The target was a DUF2787 family protein from Vibrionaceae: MTPQLLHPPHLNIAPELSSVLTRQLHRADHITTKLAISFNHQDYFHTRLGPHPTEIQLERKPKDNLWHLCLIASFAYEDPTSSNLDVELLFDSIKKQFYQPDIGYCEIEQPKVQLLFQAWQSAFISLLNNHQFDEINLTIIKYHIDTTDHALCIKP

The starting binder was a nanobody: QVQLVESGGGSAQPGGSLRLSCAVSGSIYFITNVGWFRQAPGKQRELVARISRFEGKINYADSVKGRFTISRDNGWNTVYLQSNSLKPEDSAVYYCNVRALSDSPYKMQDYWGQGTQVTVSS

Here is the predicted structure of the unmutated complex.
Amino acid sequence: MTPQLLHPPHLNIAPELSSVLTRQLHRADHITTKLAISFNHQDYFHTRLGPHPTEIQLERKPKDNLWHLCLIASFAYEDPTSSNLDVELLFDSIKKQFYQPDIGYCEIEQPKVQLLFQAWQSAFISLLNNHQFDEINLTIIKYHIDTTDHALCIKP
Amino acid sequence: QVQLVESGGGSAQPGGSLRLSCAVSGSIYFITNVGWFRQAPGKQRELVARISRFEGKINYADSVKGRFTISRDNGWNTVYLQSNSLKPEDSAVYYCNVRALSDSPYKMQDYWGQGTQVTVSS
């Protein structure tokens, strides 16, 4: 099955980002219904410099090729000495909310949030194009096994 | 409300093993760290083991390296501490800890369980 990304009405996803996500979704097996794609620059965890870790979560109905964006989050250390890697910003497509530590949450459709998303997306696409993430991992969050297809059942 | 419930504590003989579990529930967006801490009478709470969400960040206290193993399930709903080769100095109340973003309250913070007693006879 060829995965497709359904673009949320509340976030204008650029074609470049949609293409990257769809490419990663090909890595999912047929029983996966929710996953996270993490984008990392390994030196950041040691130096606190460079691209911040980013996670994008997507989900689909069982046996469906149409994936929905759940959220986009970036993470950062609060200061050079902190050992805590905390959420820096979060765009929640399902709840239609935005979170940032200093502000808390607000509605994702607010003009300031929309401007921030476009700036974030532009910067993120630039990092992707310049190969600034050295690790892109796919983590299964949820899967579905159809017990009525015993001959085709794949065990987790 | 985020809730952490520990289980698996109890008494052990020196050299024995216990497996601690922590069930994590509530409205959670992200868990960025899970861990186990312990506190013996008259001492400060100390880190035992921690998993960072980001790959390569499992930390153990020097006193438990090679004896204890932290793990978690794929969904981050359960955190485990396999405690082998137990010593009397391992006797303490063990606390599950999660650093998470939840929507009640809507902020990053540390959550703590109520603790489970581990007693290793001398």

The site lay mostly on target strands, where hydrophobic L71, F75, L85, V87 and L90 were bordered by acidic E55, D86 and D92. The binder's CDR1 sat over the middle, CDR2 reached toward the target's helical F45, and CDR3 covered target Y99 and Y105. Numbering is sequential along each chain, not by an antibody scheme. All structures and binding changes were computed rather than measured in the lab.

## Trial 1: positions 30 and 108

The substitutions were F to W at position 30 (CDR1) and M to E at position 108 (CDR3). F30 had rested on target E55, L71, A73, F75 and V87, and M108 on target D86 and V87.

The thing to know about this pair is that it greatly weakened the predicted interaction, and it was dropped. The binder could not be placed reliably. Crowding by tryptophan or repulsion between glutamate and target D86 may have contributed.

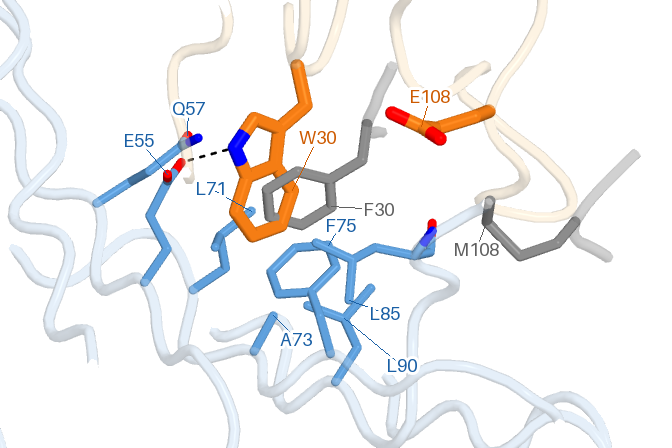
F to W at position 30 and M to E at position 108, old side chains gray and new orange, with target residues including L71 and F75 in blue. In every panel, a dashed line is a polar contact in that particular model; the text goes by what most predictions agree on, which may be fewer bonds.

## Trial 2: positions 30 and 53

F to D at position 30 came with R to Y at position 53 (CDR2), removing F30's hydrophobic contacts and R53's salt bridge to target E55.

Predicted affinity came out about even with the working design, which stayed. D30 had no lasting contact, but the binder shifted, and Y53 lay against target F75 and hydrogen-bonded to target E55 and Q57. These gains may have offset the lost ring.

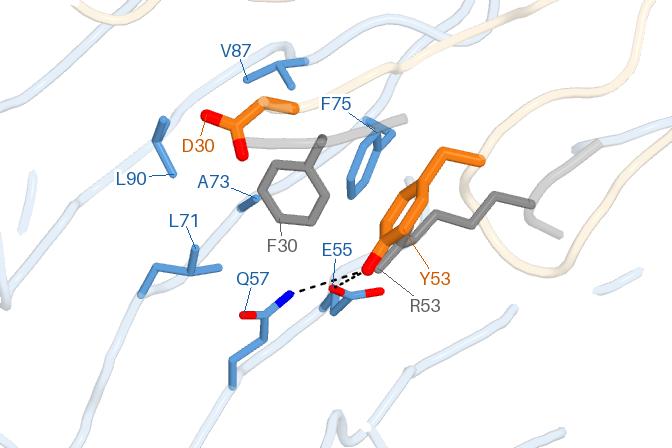
F to D at position 30 and R to Y at position 53, with target E55, Q57 and F75.

## Trial 3: position 103

D to N at position 103 (CDR3) neutralized a residue that had formed a salt bridge with target K95.

Modelled binding was essentially unaltered, and D103 stayed. N103 only grazed target K95, suggesting that the bridge had contributed little.

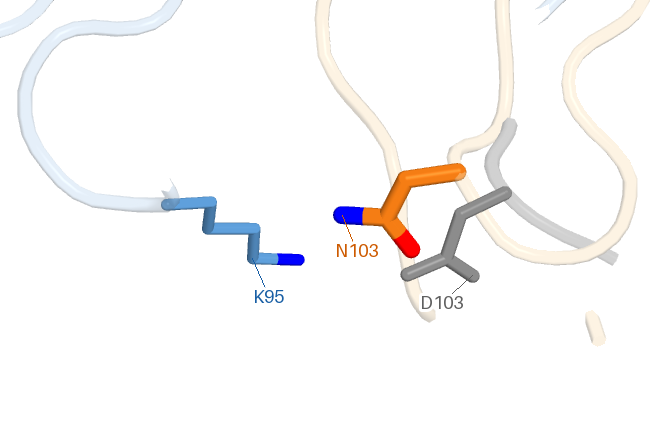
D to N at position 103, with target K95.

## Trial 4: positions 30 and 53

F to L at position 30 shrank the residue on the target's central patch, and R to D at position 53 reversed the charge facing target E55.

This pair was predicted to bind more loosely than the working design and was discarded. L30 touched only target E55 and F75, and D53 found no steady partner. Replacing a salt bridge with like charges was a plausible cost, though it was not tested alone.

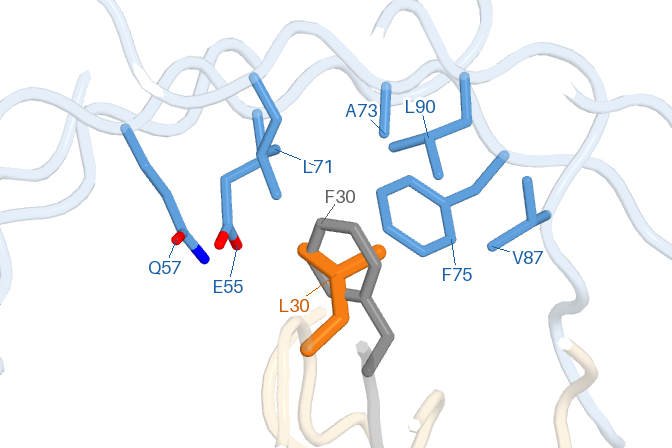
F to L at position 30, with target E55, L71 and F75.

## Trial 5: positions 32 and 55

T to K at position 32 (CDR1) accompanied E to S at position 55 (CDR2). T32 had leaned on target F75, while binder E55 had brushed target Q42.

The binder bearing both fell far short of the working design in the prediction and was dropped. No reliable arrangement emerged. A long, charged lysine may have fitted poorly against target F75.

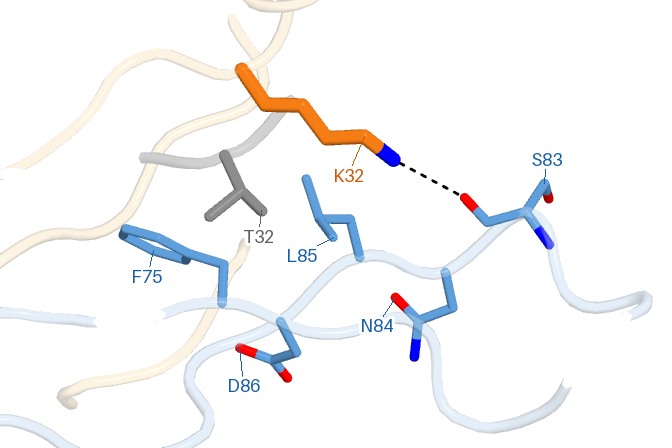
T to K at position 32, with target F75, L85 and D86.

## Trial 6: positions 29 and 107

The substitutions were Y to L at position 29 (CDR1) and K to R at position 107 (CDR3). Y29 had contacted target L90, D92 and K95, hydrogen-bonding to D92. K107 had scarcely reached target Y99.

The change helped predicted binding, and both substitutions entered the working design. L29 settled on target L71, while R107 remained peripheral. Binder Y106 gained contact with target L90 and a hydrogen bond to target D92. The smaller leucine may have made room for CDR3, but neither substitution was isolated.

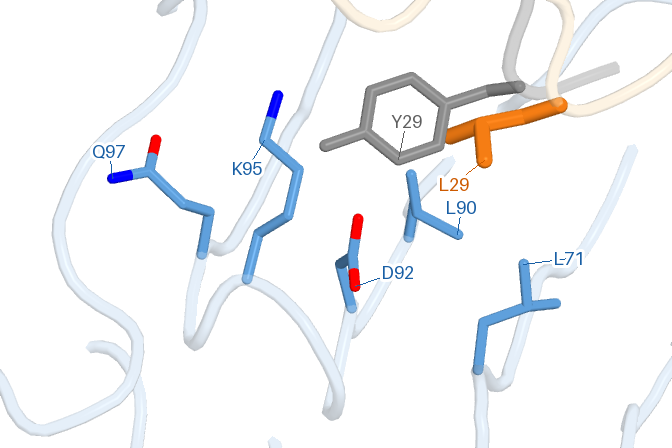
Y to L at position 29, with target L71, L90 and D92.

## Trial 7: positions 32 and 106

T to M at position 32, against target F75, came with Y to R at position 106 (CDR3). Y106 had nestled among target L90, D92, Q97, Y99 and Y105.

The pair sharply weakened the computed interaction and was rejected. M32 touched target F75 and L85. R106 formed a salt bridge with target D92, but lost target L90 and sat near the positive target K95. Repulsion and lost aromatic packing may have outweighed the bridge, although methionine could share the blame.

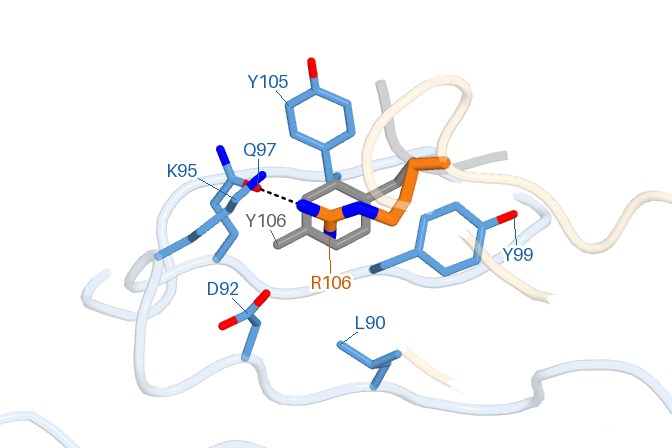
Y to R at position 106, with target D92, K95 and Y99.

## Trial 8: position 29

L to K at position 29 replaced the leucine lying on target L71.

Predicted affinity came out behind the working design, so L29 stayed. K29 paired with target D92 but approached target K95, and binder Y106 lost its packing against D92. The like charge and the lost hydrophobic contact probably cost more than the salt bridge returned.

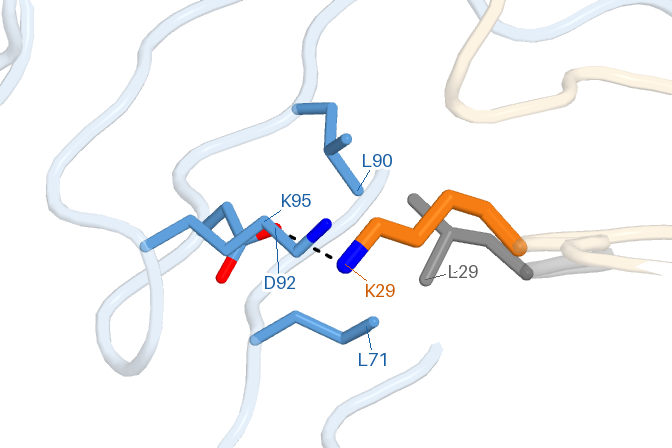
L to K at position 29, with target L71, D92 and K95.

## Trial 9: position 54

F to L at position 54 (CDR2) removed a ring that had touched target F45, P53, F75 and L85.

The model showed about the same binding, and F54 was retained. L54 kept those contacts except P53 and added a backbone hydrogen bond to target N40. An aliphatic side chain apparently served this hydrophobic pocket too.

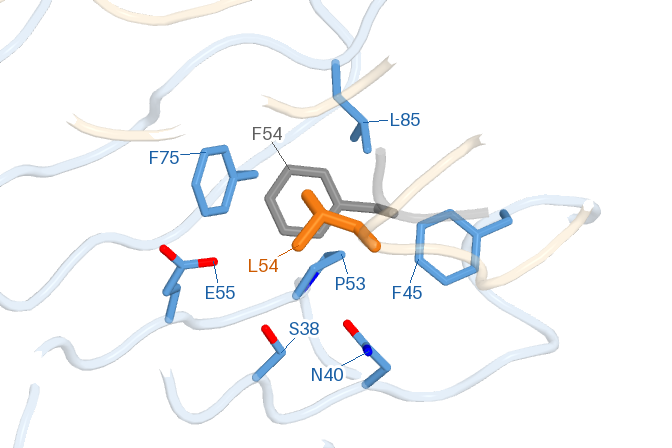
F to L at position 54, with target F45, F75 and L85.

## Trial 10: position 99

R to S at position 99 (CDR3) replaced an arginine that had touched target N84 and formed salt bridges with target E78 and D86.

The variant was predicted to be about indistinguishable from the working design and was not adopted. S99 made no persistent contact, so those bridges seemed dispensable, perhaps because water competed for the charges.

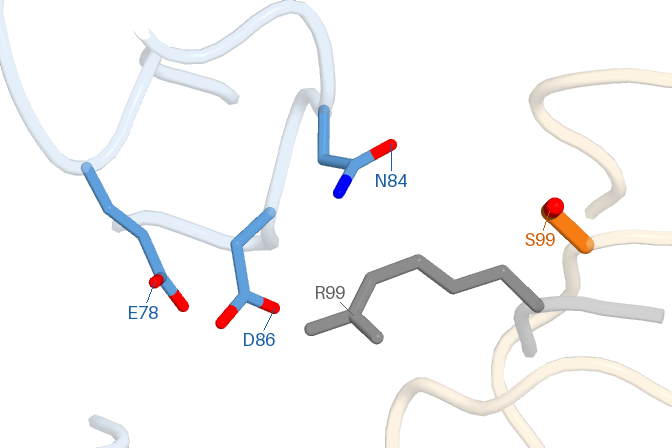
R to S at position 99, with target E78, N84 and D86.

## Trial 11: positions 55 and 107

E to I at position 55 joined R to L at position 107. Binder E55 had rested on target F45, and R107 had skimmed target Y99.

The binder bearing them underperformed the working design in the model and was set aside. Both new residues kept the same partners, so the contacts did not explain the loss.

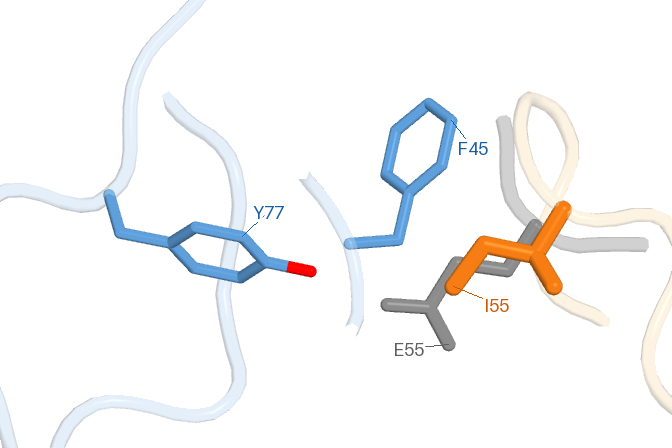
E to I at binder position 55, with target F45 and Y77.

## Trial 12: position 30

F to I at position 30 replaced a ring that by then lay on target A73, F75 and V87.

The change helped computed binding and was carried forward. I30 kept only target F75, while binder M108 regained target V87, a contact lost in trial 6. The compact, branched side chain may have let neighbouring loops settle better.

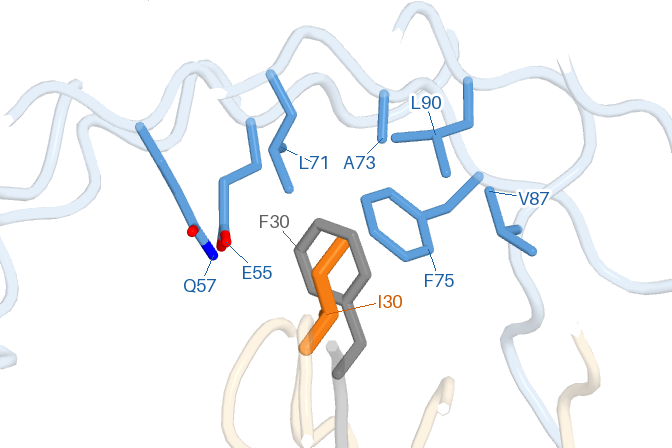
F to I at position 30, with target A73, F75 and V87.

## Trial 13: positions 30 and 54

I to R at position 30 was combined with F to G at position 54. Both old residues had touched target F75, with F54 also reaching target F45, P53, E55 and L85.

Together they severely weakened the predicted interaction, and neither was kept. No dependable placement was found. Losing two hydrophobic contacts around target F75 was a likely cause.

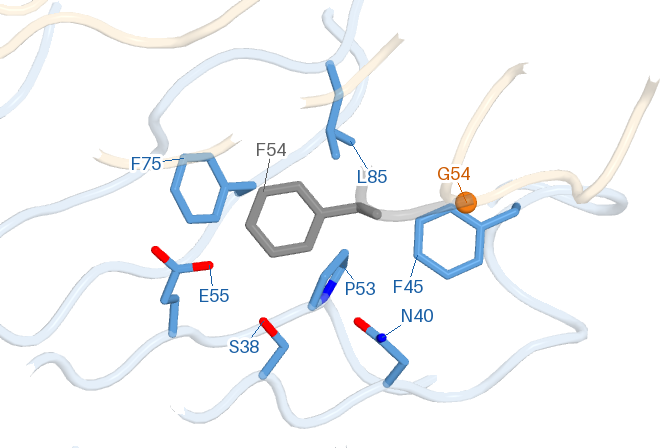
F to G at position 54, with target F45, P53 and F75.

## Trial 14: position 34

V to A at position 34 (CDR1) trimmed a residue with no stable target contact.

Predicted affinity came out ahead, and this became the working design. A34 also stayed clear of the target. Elsewhere, binder L101 gained target L90, and binder E55 and R99 gained hydrogen bonds to target Q42 and L85, respectively. Other contacts lapsed, including R99's bridge to target D86. The effect was presumably indirect, through how the loops sat.

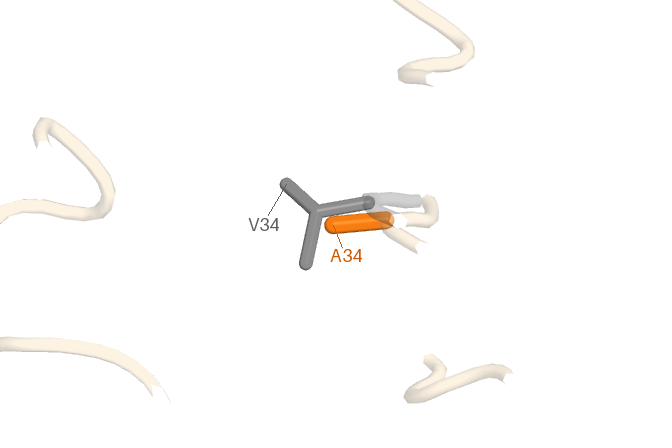
V to A at position 34, with no target residue close enough to draw.

## Trial 15: positions 54 and 106

F to R at position 54 and Y to R at position 106 replaced the rings lying against target F45 and F75 at one end, and target L90, Y99 and Y105 at the other.

Modelled binding was heavily impaired, and the pair was discarded. The binder shifted: R54 formed a salt bridge with target E55, while R106 merely brushed target Y105. The new bridge apparently could not make up for the lost aromatic packing.

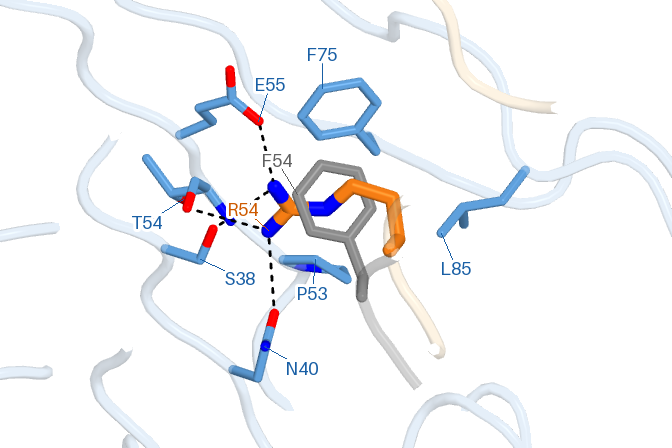
F to R at position 54, with target S38, E55 and F75.

## The final design

The best design carried Y to L at position 29, F to I at position 30, V to A at position 34 and K to R at position 107. Its interface was confidently modelled, and it was predicted to bind far better than the start.

Its sequence was: QVQLVESGGGSAQPGGSLRLSCAVSGSILIITNAGWFRQAPGKQRELVARISRFEGKINYADSVKGRFTISRDNGWNTVYLQSNSLKPEDSAVYYCNVRALSDSPYRMQDYWGQGTQVTVSS

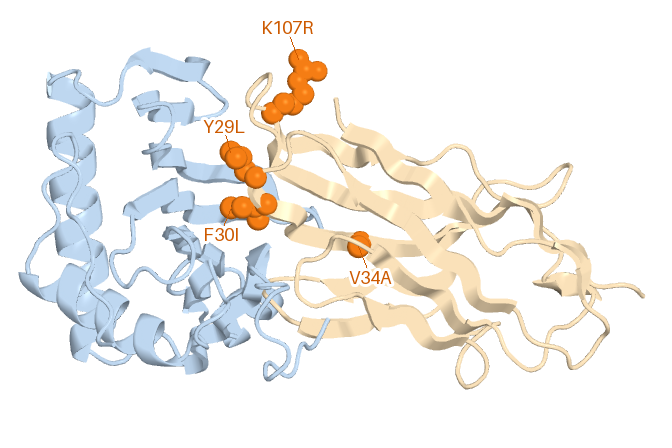
The final complex, target pale blue and binder pale orange, with side chains changed from the start as orange spheres.

## What the predictions favored

The predictions favored moderately sized hydrophobic residues in CDR1, with L29 on target L71 and I30 on target F75, plus a small alanine at position 34, away from the interface. Binder position 54 suited phenylalanine or leucine near target F45, and position 106 suited tyrosine, which both packed and hydrogen-bonded to target D92. Binder T32, L101 and M108 supplied further packing, and R53 paired with target E55.

Salt bridges from binder positions 99 and 103 seemed to matter little. The predictions disfavored lysine at position 29, where reaching target D92 also meant approaching target K95. On the weaker evidence of paired substitutions, they also argued against arginine at 106, long side chains at 32, aspartate at 53, glycine or arginine at 54, tryptophan or arginine at 30, glutamate at 108, and hydrophobic replacements at 55 and 107.